The target is profilin from Nonomuraea, possibly one domain of a longer protein.

Target sequence: MDVLQHCVDYDVIGSGKFSSAAVIGLDGELLAASEGYAPSPQERHAIVDGFEDLSRVEAAGLKLCGQKFFFISFTGRSLYLKRGPDGAIVVKIKRSIIVAQYVAPIQAPEAGPILESIADELISAGY
Starting binder, a nanobody numbered sequentially along its chain: DVQLQASGGGSVQAGGSLRLSCVASQNISGINILGWYRQVPGSQRERVALIYKEAIEYAGSVEGRFTISRDNAKNSIYLQMNNLKPEDSAVYYCRAADRNDYWGQGTQVTVSS

Here is the predicted structure of the unmutated complex.
């Protein structure tokens, strides 16, 4: 079983707090994704580039599966974004980037710690 | 604090098999990251096999030849190594990781041609 796909399906989605999730490589490759979720190649590259130049994300946010999310905060490794009542969290870890979306009534204070803990586990496992 | 004791290394001719064992000092059933790593002098320690929760991954160089397993009842992690090659010669270390990172002391595997 693929570790990253297991993480998406059972850790992120299985938490019950995220509606969609993916893991992308630092080169923009889609490494794992929840059912029906596939940010475009252009969207994935914008995510990678955003960690290289945060000012673009601060100004314009990110588009995920055709929907624009606006920048809220950055923790040094994690982008927190919002689209109305819904949100997204994008975490850069050692060798990959985790993208996860949540919908109301879930909010960042509930969703964030879950995804950050999953990110820590993946880093420890070598990802 | 978890202490890991590795054993089962030795000398074997190419094509042979060895089974490495790693016994933990306490219950490992809640530990999500278990693995076997190896190191040749002068090189970085490399991951050979990983158990991440229910998922298992192997280094490409050992896939199909090595099998990692766990036995929670015996607090043990195993590495079955088949069809050994001289390039498999190394010190093998087991690992258990949660909030802390624990390593066994290493067991030497030497494969002669």
């Amino acid at each position: 079983m693929d570790v990253l796909q297991h993480c998406v399906d059972y850790d992120v989605i299985g938490s019950g707090k995220f509606s969609s999730a993916a893991v992308i490589g630092l080169d923009g490759e889609l490494l794992a994704a929840s059912e029906g979720y596939a940010p475009s190649p252009q969207e994935r590259h914008a995510i990678v580039d955003g960690f290289e130049d945060l000012s673009r994300v601060e100004a314009a946010g990110l588009k995920l599966c055709g929907q624009k999310f606006f920048f809220i905060s950055f923790t040094g490794r994690s982008l927190y974004l919002k689209r109305g009542p819904d949100g997204a969290i994008v975490v850069k870890i050692k060798r990959s980037i985790i993208v996860a979306q949540y919908v109301a009534p879930i909010q960042a204070p509930e969703a964030g710690p879950i995804l950050e803990s999953i990110a820590d586990e993946l880093i420890s496992a070598g990802y | 604090d978890v202490q890991l004791q590795a054993s089962g290394g030795g000398s074997v001719q190419a094509g042979g098999s060895l089974r490495l064992s790693c016994v933990a000092s306490q219950n490992i059933s809640g530990i999500n990251i278990l693995g076997w790593y190896r190191q040749v002098p002068g090189s970085q320690r490399e991951r050979v096999a990983l158990i991440y929760k229910e998922a298992i991954e192997y280094a490409g160089s050992v896939e199909g030849r090595f099998t990692i397993s766990r036995d929670n009842a015996k607090n043990s992690i195993y590495l079955q190594m088949n069809n050994l090659k001289p390039e498999d010669s190394a010190v093998y270390y087991c690992r258990a990781a949660d909030r802390n990172d624990y390593w066994g002391q290493g067991t030497q595997v030497t494969v002669s041609s």

Structures and binding outcomes alike are computed here, not measured, and experiments may disagree with them.

The first mutant, like each one after it, is built on the best design so far, here the starting nanobody. Under the N32K + A55G variant, interaction with the target is predicted to be strongly disfavoured, so the start is kept. Asn32, in CDR1, hydrogen-bonds to the target's Glu121, and Ala55, in CDR2, packs against the target's Val3 and His6. The model settles on no placement for either replacement. Glycine has no side chain to fill alanine's small nonpolar contact, which may contribute, but the two changes are not separated.

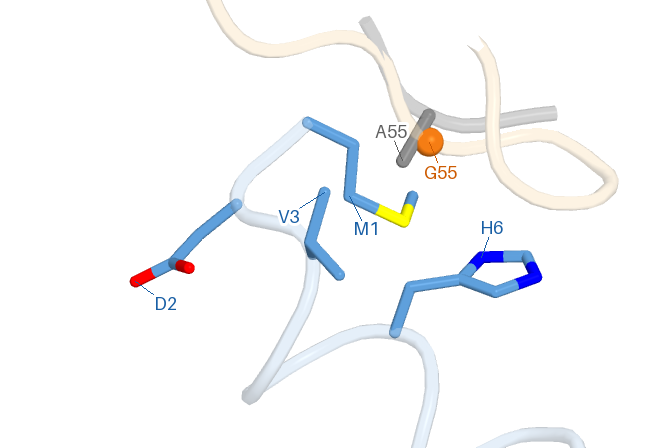
A55G at the target's Met1, Asp2, Val3 and His6, with the old side chain in gray, the new one in orange and the target's residues in blue. The close-ups each come from a single predicted structure, whose polar contacts are dashed; the text goes by what most predictions agree on, which may be fewer bonds.

Here's what N32K + Y52W + E57D is predicted to do to this binder: it lowers affinity, and the start remains the best design so far. Asn32 holds Glu121 as before. In CDR2, Tyr52 packs on the target's Val3, Glu121 and Ala125 and hydrogen-bonds to Asp11, while Glu57 packs on Val3 and hydrogen-bonds to Tyr127. None of the three new side chains gets a reliable position, so the contacts cannot say which replacement hurts.

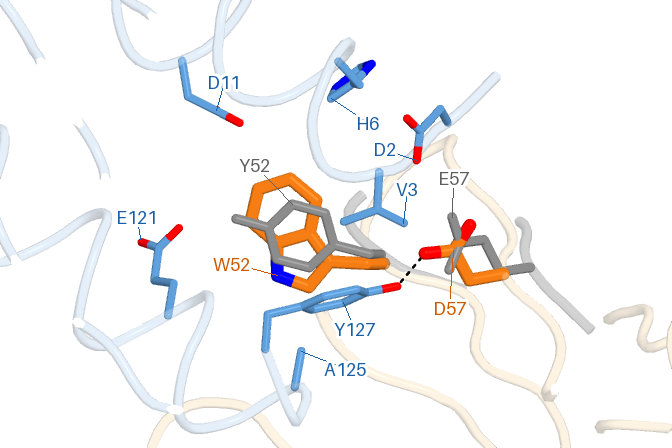
Y52W and E57D near the target's Val3, Asp11, Glu121, Ala125 and Tyr127.

Y52H + E57L vs. the best design so far (predicted binding): a large advantage to the best design so far, which is retained. The same two CDR2 positions are involved, Tyr52 against Val3, Glu121, Ala125 and Asp11, and Glu57 against Val3 and Tyr127. The model is unsure where His52 and Leu57 go. Leucine's side chain cannot hydrogen-bond to Tyr127 as glutamate's does, a likely part of the cost, though the histidine may matter as much.

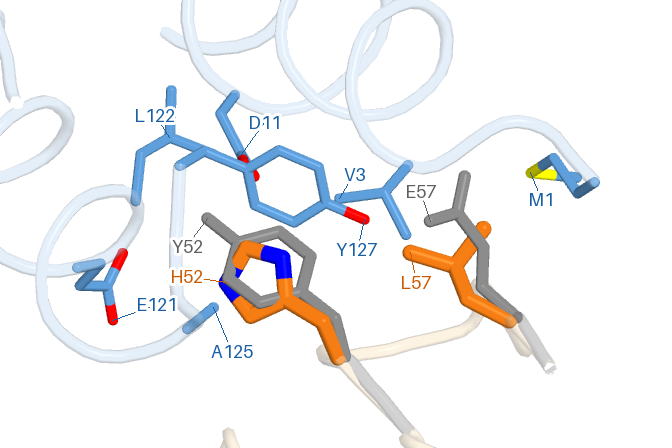
Y52H and E57L, laid onto the earlier design's pose, beside the target's Val3, Asp11, Glu121, Ala125 and Tyr127.

Under the Y52F + I56L variant, interaction with the target is predicted to be about unaffected, and the start is still the one carried forward. Phe52 loses the hydrogen bond to Asp11 but keeps the packing on Val3, Glu121 and Ala125 and adds Leu122. Next door in CDR2, Ile56 only grazes the target's Met1; Leu56 grazes Met1 and Val3. Glu57 also comes to pack on Tyr127. The retained aromatic packing may offset the lost hydrogen bond.

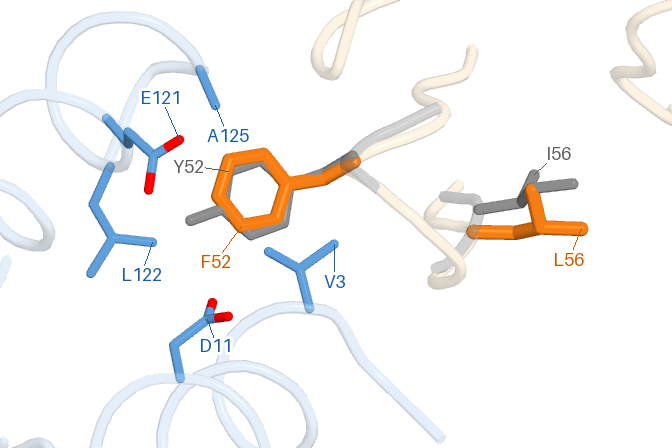
Y52F and I56L around the target's Val3, Asp11, Glu121, Leu122 and Ala125.

Here's what Y52W + K53R + E57D is predicted to do to this binder: it lowers affinity, so the start stays in place. Lys53, in CDR2, packs on Asp11 and forms salt bridges with Asp11 and Glu121, flanked by the Tyr52 and Glu57 contacts already described. All three replacements lack a dependable pose. Arginine keeps lysine's positive charge and aspartate keeps glutamate's negative one, so charge does not explain the loss.

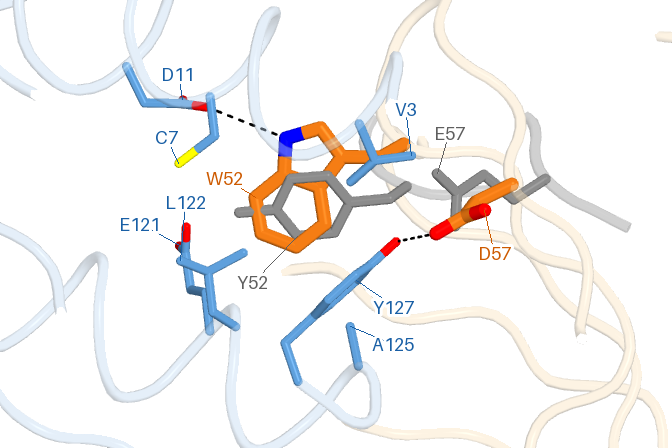
Y52W and E57D against the target's Val3, Cys7, Asp11, Glu121, Leu122 and Tyr127.

K53R + E57D + R99G vs. the best design so far (predicted binding): advantage to the variant, which becomes the best design so far. Arg53 keeps the packing on Asp11 and the salt bridges with Asp11 and Glu121. Asp57 keeps the packing on Val3 and the hydrogen bond to Tyr127. Position 99, in CDR3, has no steady target contact before or after. Tyr52 trades its hydrogen bond to Asp11 for one to Glu121. With so much preserved, the contacts leave the gain largely unexplained.

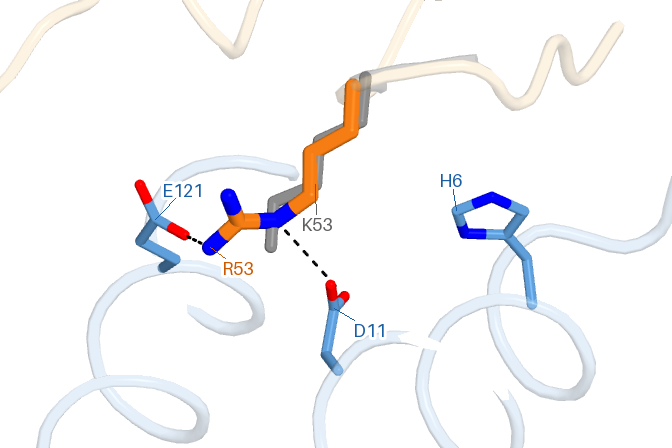
K53R facing the target's His6, Asp11 and Glu121.

Under the N32R + I56Y + R95S variant, interaction with the target is predicted to be strongly disfavoured, and the best design so far does not change. Asn32 hydrogen-bonds to Glu121, Ile56 lightly touches Met1 and Val3, and Arg95, in CDR3, hydrogen-bonds to both the side chain and the backbone of the target's Ser124. No replacement is placed with confidence. Serine is much shorter than arginine and may not reach Ser124, but the other two changes could also contribute.

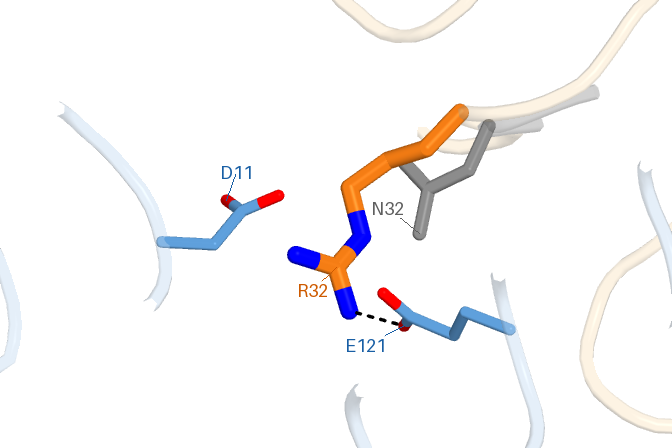
N32R near the target's Asp11 and Glu121.

Here's what L50V + Y52W is predicted to do to this binder: it lowers affinity, and the best design so far holds. Leu50, at the CDR2 edge, packs on Tyr127. Tyr52 packs on Val3, Glu121, Leu122 and Ala125 and hydrogen-bonds to Glu121. The model commits to no position for Val50 or Trp52, so the contacts offer no clear reason and cannot divide the blame.

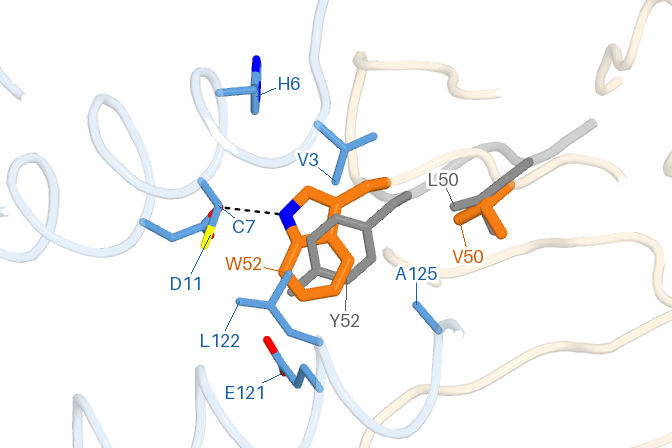
L50V and Y52W among the target's Val3, Cys7, Asp11, Glu121, Leu122 and Ala125.

N32K + Y52W vs. the best design so far (predicted binding): advantage to the variant, which is carried forward. Asn32's hydrogen bond to Glu121 gives way to Lys32's salt bridges with Asp11 and Glu121. Trp52 keeps Tyr52's packing partners, adds Cys7 and Asp11, and hydrogen-bonds to Asp11 instead of Glu121. Tyr37, in the framework, gains a hydrogen bond to the backbone of Ala125, and Leu50 now packs on Val3 too. There are costs: Ile33, in CDR1, loses its packing on Ser124 and Ala125, Arg53 no longer packs on Asp11, and the binder's own Arg47 and Arg95 sit close together. Added charge pairing and a larger aromatic surface plausibly outweigh these.

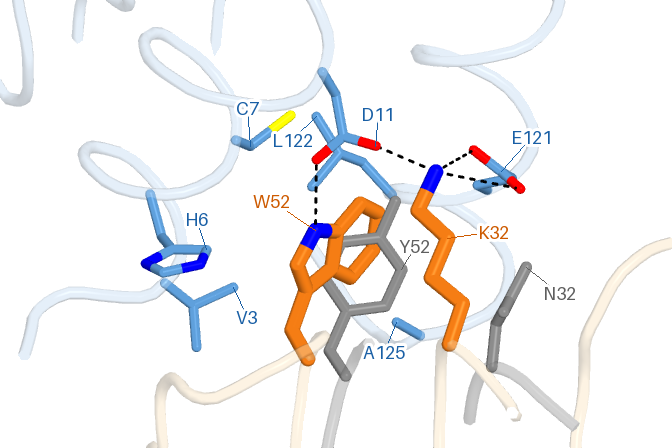
N32K and Y52W at the target's Val3, Cys7, Asp11, Glu121, Leu122 and Ala125.

Under the A55Y + I56V variant, interaction with the target is predicted to be strongly disfavoured, leaving the best design so far as it was. Ala55 packs on the target's Asp2, Val3 and His6, while Ile56 merely brushes Val3. Neither new side chain has a trustworthy placement. Tyrosine is far bulkier than alanine and may not fit there, although the mutant does not isolate it.

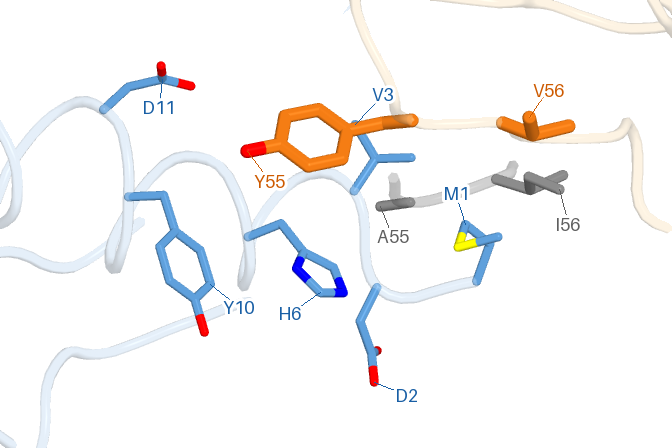
A55Y and I56V near the target's Met1, Asp2, Val3, His6 and Tyr10.

Here's what K32Y + R53T is predicted to do to this binder: it lowers affinity by a wide margin, so this mutant is dropped. Lys32 forms salt bridges with Asp11 and Glu121; Arg53 packs on Tyr10 and forms a salt bridge with Asp11. Tyr32 and Thr53 are both left without a firm pose. Two positive charges disappear opposite acidic target residues, a probable reason for the loss.

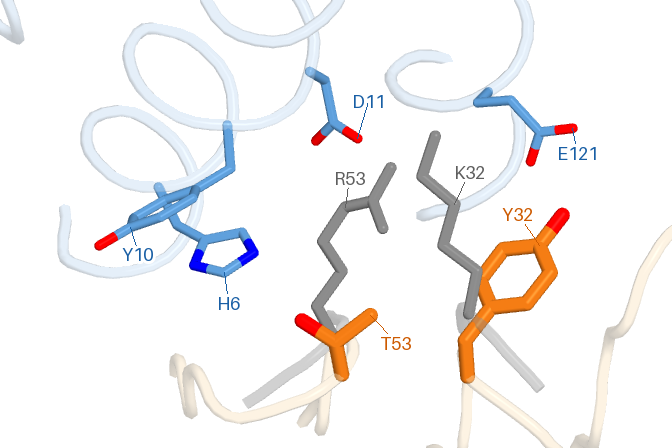
K32Y and R53T beside the target's His6, Tyr10, Asp11 and Glu121.

I56V + R95T vs. the best design so far (predicted binding): advantage to the best design so far, which stays. Val56 lightly touches Met1 and Val3, where Ile56 touches only Val3. Arg95 hydrogen-bonds to and packs on Ser124, but Thr95 has no steady target contact. Leu50 also loses its packing on Val3. Threonine's shorter, uncharged side chain probably gives up the hold on Ser124, though the position 56 change is not ruled out.

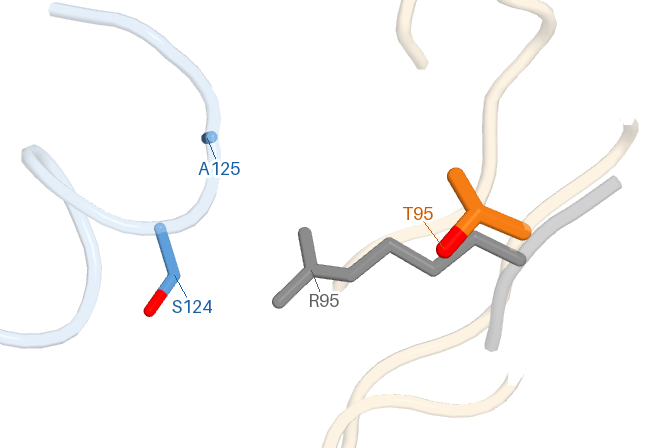
R95T at the target's Ser124 and Ala125.

Under the I33V + W52Y + R53K variant, interaction with the target is predicted to be strongly disfavoured, and the best design so far is unchanged. Ile33 lightly touches Glu121. Trp52 packs on Val3, Cys7, Asp11, Glu121, Leu122 and Ala125 and hydrogen-bonds to Asp11, while Arg53 covers Tyr10 and pairs with Asp11. No replacement is confidently positioned. Tyrosine offers less aromatic surface than tryptophan, one possible factor among three changes.

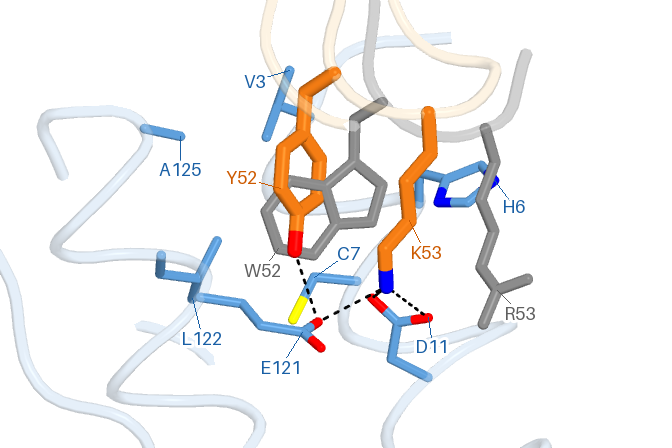
W52Y and R53K around the target's Val3, His6, Cys7, Asp11, Glu121 and Leu122.

Here's what L50V + I56K is predicted to do to this binder: it raises affinity, and the mutant is the new best design so far. Leu50 packs on Val3, Ala125 and Tyr127; the smaller Val50 touches the same three only lightly. Lys56 lightly contacts Asp2 as well as Val3. Tyr37 gains packing on Ala125, and Asp57 gains packing on Tyr127. Lysine's positive charge near Asp2 may help, although no salt bridge appears.

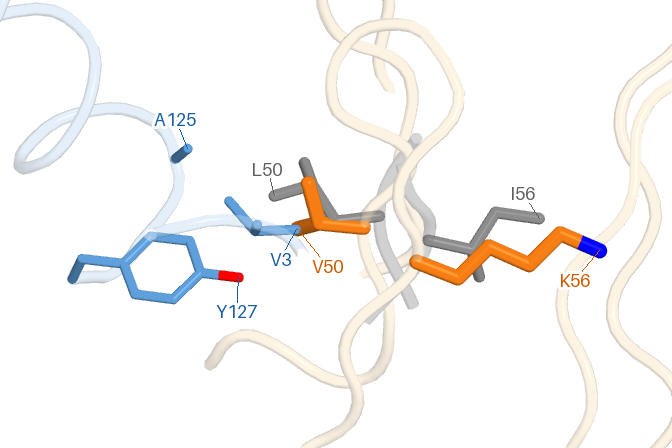
L50V and I56K by the target's Val3, Ala125 and Tyr127.

W52S + K56H + D57V vs. the best design so far (predicted binding): a large advantage to the best design so far, which is kept. Trp52 has its broad packing and its bond to Asp11, Lys56 lightly touches Asp2 and Val3, and Asp57 packs on Val3 and Tyr127 and hydrogen-bonds to Tyr127. The new trio has no well-defined pose. Serine lacks an aromatic ring and valine lacks a polar side-chain group, so both losses may count.

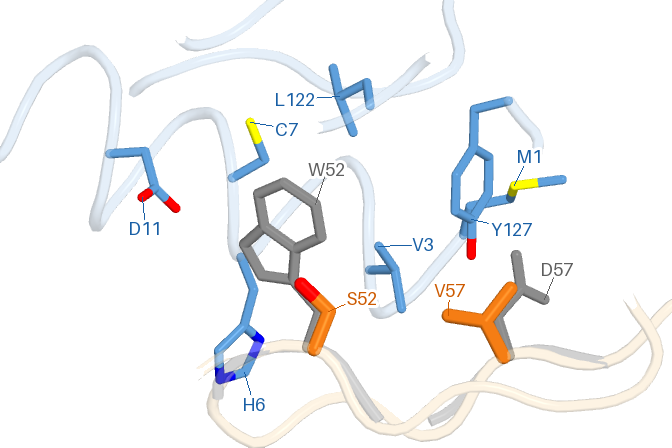
W52S and D57V, laid onto the earlier design's pose, near the target's Val3, Cys7, Asp11, Leu122 and Tyr127.

Under the A55P + D57Q variant, interaction with the target is predicted to be strongly disfavoured, so neither replacement is adopted. Ala55 packs on Asp2, Val3 and His6, and Asp57 holds Val3 and Tyr127. The model cannot place Pro55 or Gln57 convincingly. Proline restricts the backbone and may disturb this loop, but glutamine also removes a negative charge, and the two effects are not separated.

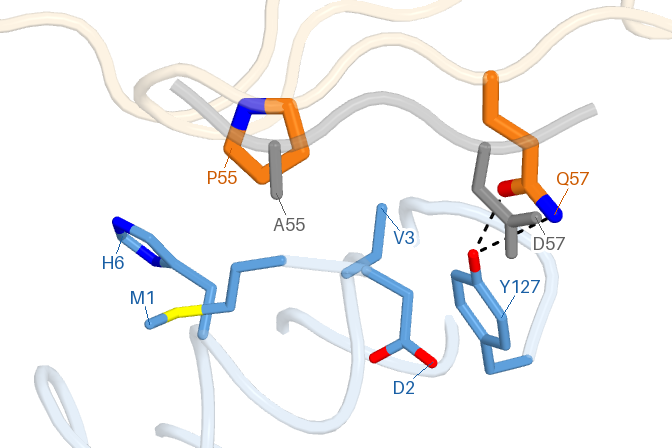
A55P and D57Q facing the target's Asp2, Val3, His6 and Tyr127.

Here's what V50S + E54I is predicted to do to this binder: it lowers affinity substantially, and the best design so far survives. Val50 lightly touches Val3, Ala125 and Tyr127, and Glu54, in CDR2, lightly touches His6. Ser50 and Ile54 both end up without a clear position. Serine is more polar than valine, and isoleucine cannot offer His6 a polar side-chain group; either change could be at fault.

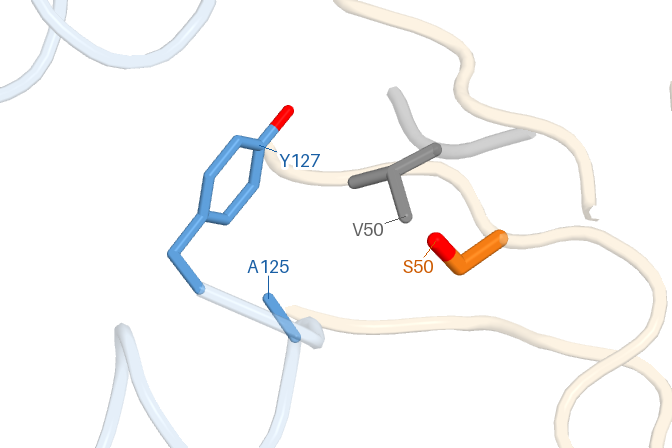
V50S next to the target's Ala125 and Tyr127.

K32H + I33T vs. the best design so far (predicted binding): a large advantage to the best design so far, which remains. His32 only skims Glu121, where Lys32 forms salt bridges with Asp11 and Glu121. Ile33 lightly touches Glu121 and Ala125, but Thr33 reaches only Ala125. Arg95 also loses its hydrogen bond to Ser124. The missing salt bridges are a likely reason, with the weaker contact at position 33 a possible addition.

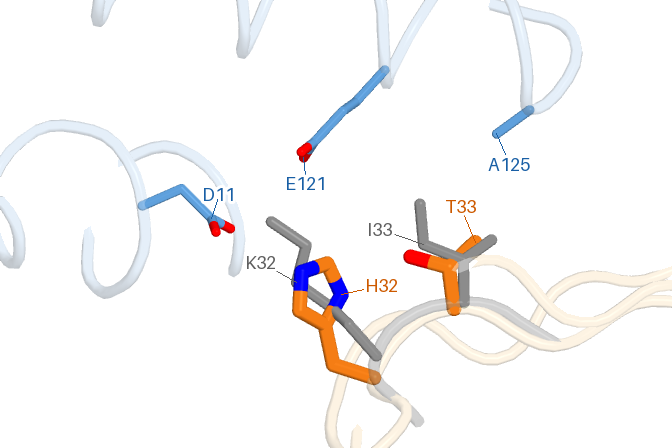
K32H and I33T at the target's Asp11, Glu121 and Ala125.

Under the E54T + D101S variant, interaction with the target is predicted to be favoured, and this mutant becomes the best design so far. Glu54 only lightly touches His6, whereas Thr54 hydrogen-bonds to it. Position 101, in CDR3, has no steady target contact before or after. The binder's Arg47 and Arg95 also no longer crowd each other. The new bond to His6 may help, but the share due to D101S is unknown.

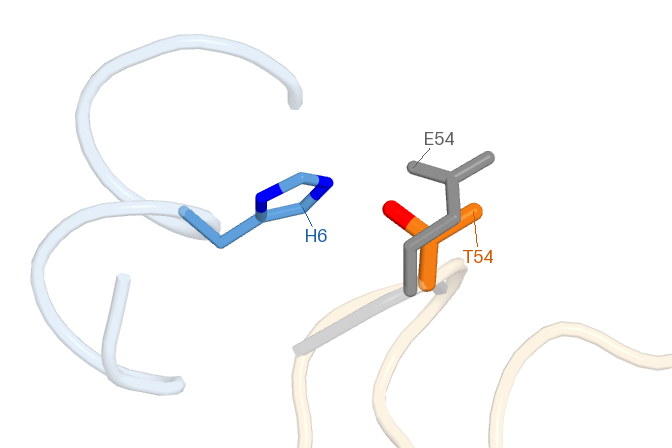
E54T beside the target's His6.

That last mutant is the overall best, and its binding is predicted to be far stronger than the starting nanobody's.

Final binder sequence: DVQLQASGGGSVQAGGSLRLSCVASQNISGIKILGWYRQVPGSQRERVAVIWRTAKDYAGSVEGRFTISRDNAKNSIYLQMNNLKPEDSAVYYCRAADGNSYWGQGTQVTVSS

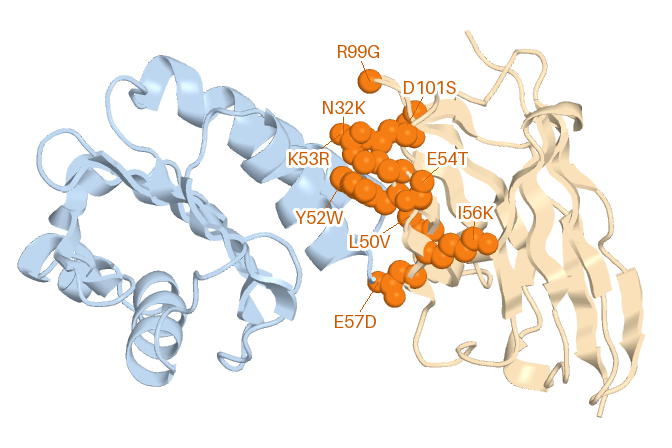
The whole final complex, with the target in pale blue, the binder in pale orange and the side chains that differ from the start as orange spheres.

What this target wants, as far as the predictions show, is positive charge and a broad aromatic ring beside its acidic residues Asp11 and Glu121. They favor lysine at 32 and arginine at 53, both paired with acid in the final design. Charge alone is no guarantee: N32R falls in a mutant that also loses Arg95. Tryptophan at 52 covers the most target surface, but it gains only alongside Lys32, and only after K53R, E57D and R99G are in place. Tyrosine and phenylalanine serve in the earlier setting; histidine and serine appear only in mutants with large losses.

Around Val3, His6 and Tyr127, the predictions favor alanine at 55, since glycine, tyrosine and proline there all accompany large losses. They favor an acidic side chain at 57, where leucine, valine and glutamine fare badly in combination. Threonine at 54 suits His6, while isoleucine there comes with a large loss. At 50, valine works with Lys56, and serine is best avoided.

At the Ser124 end, arginine at 95 is the side chain to keep, as both shorter replacements, serine and threonine, arrive with losses. Isoleucine at 33 also looks worth keeping, and Tyr37 and Arg47 support the edge through hydrogen bonds to the target's backbone. Most of these replacements were tried in company, so single changes at 33, 50, 55 and 57 would show how much each one matters.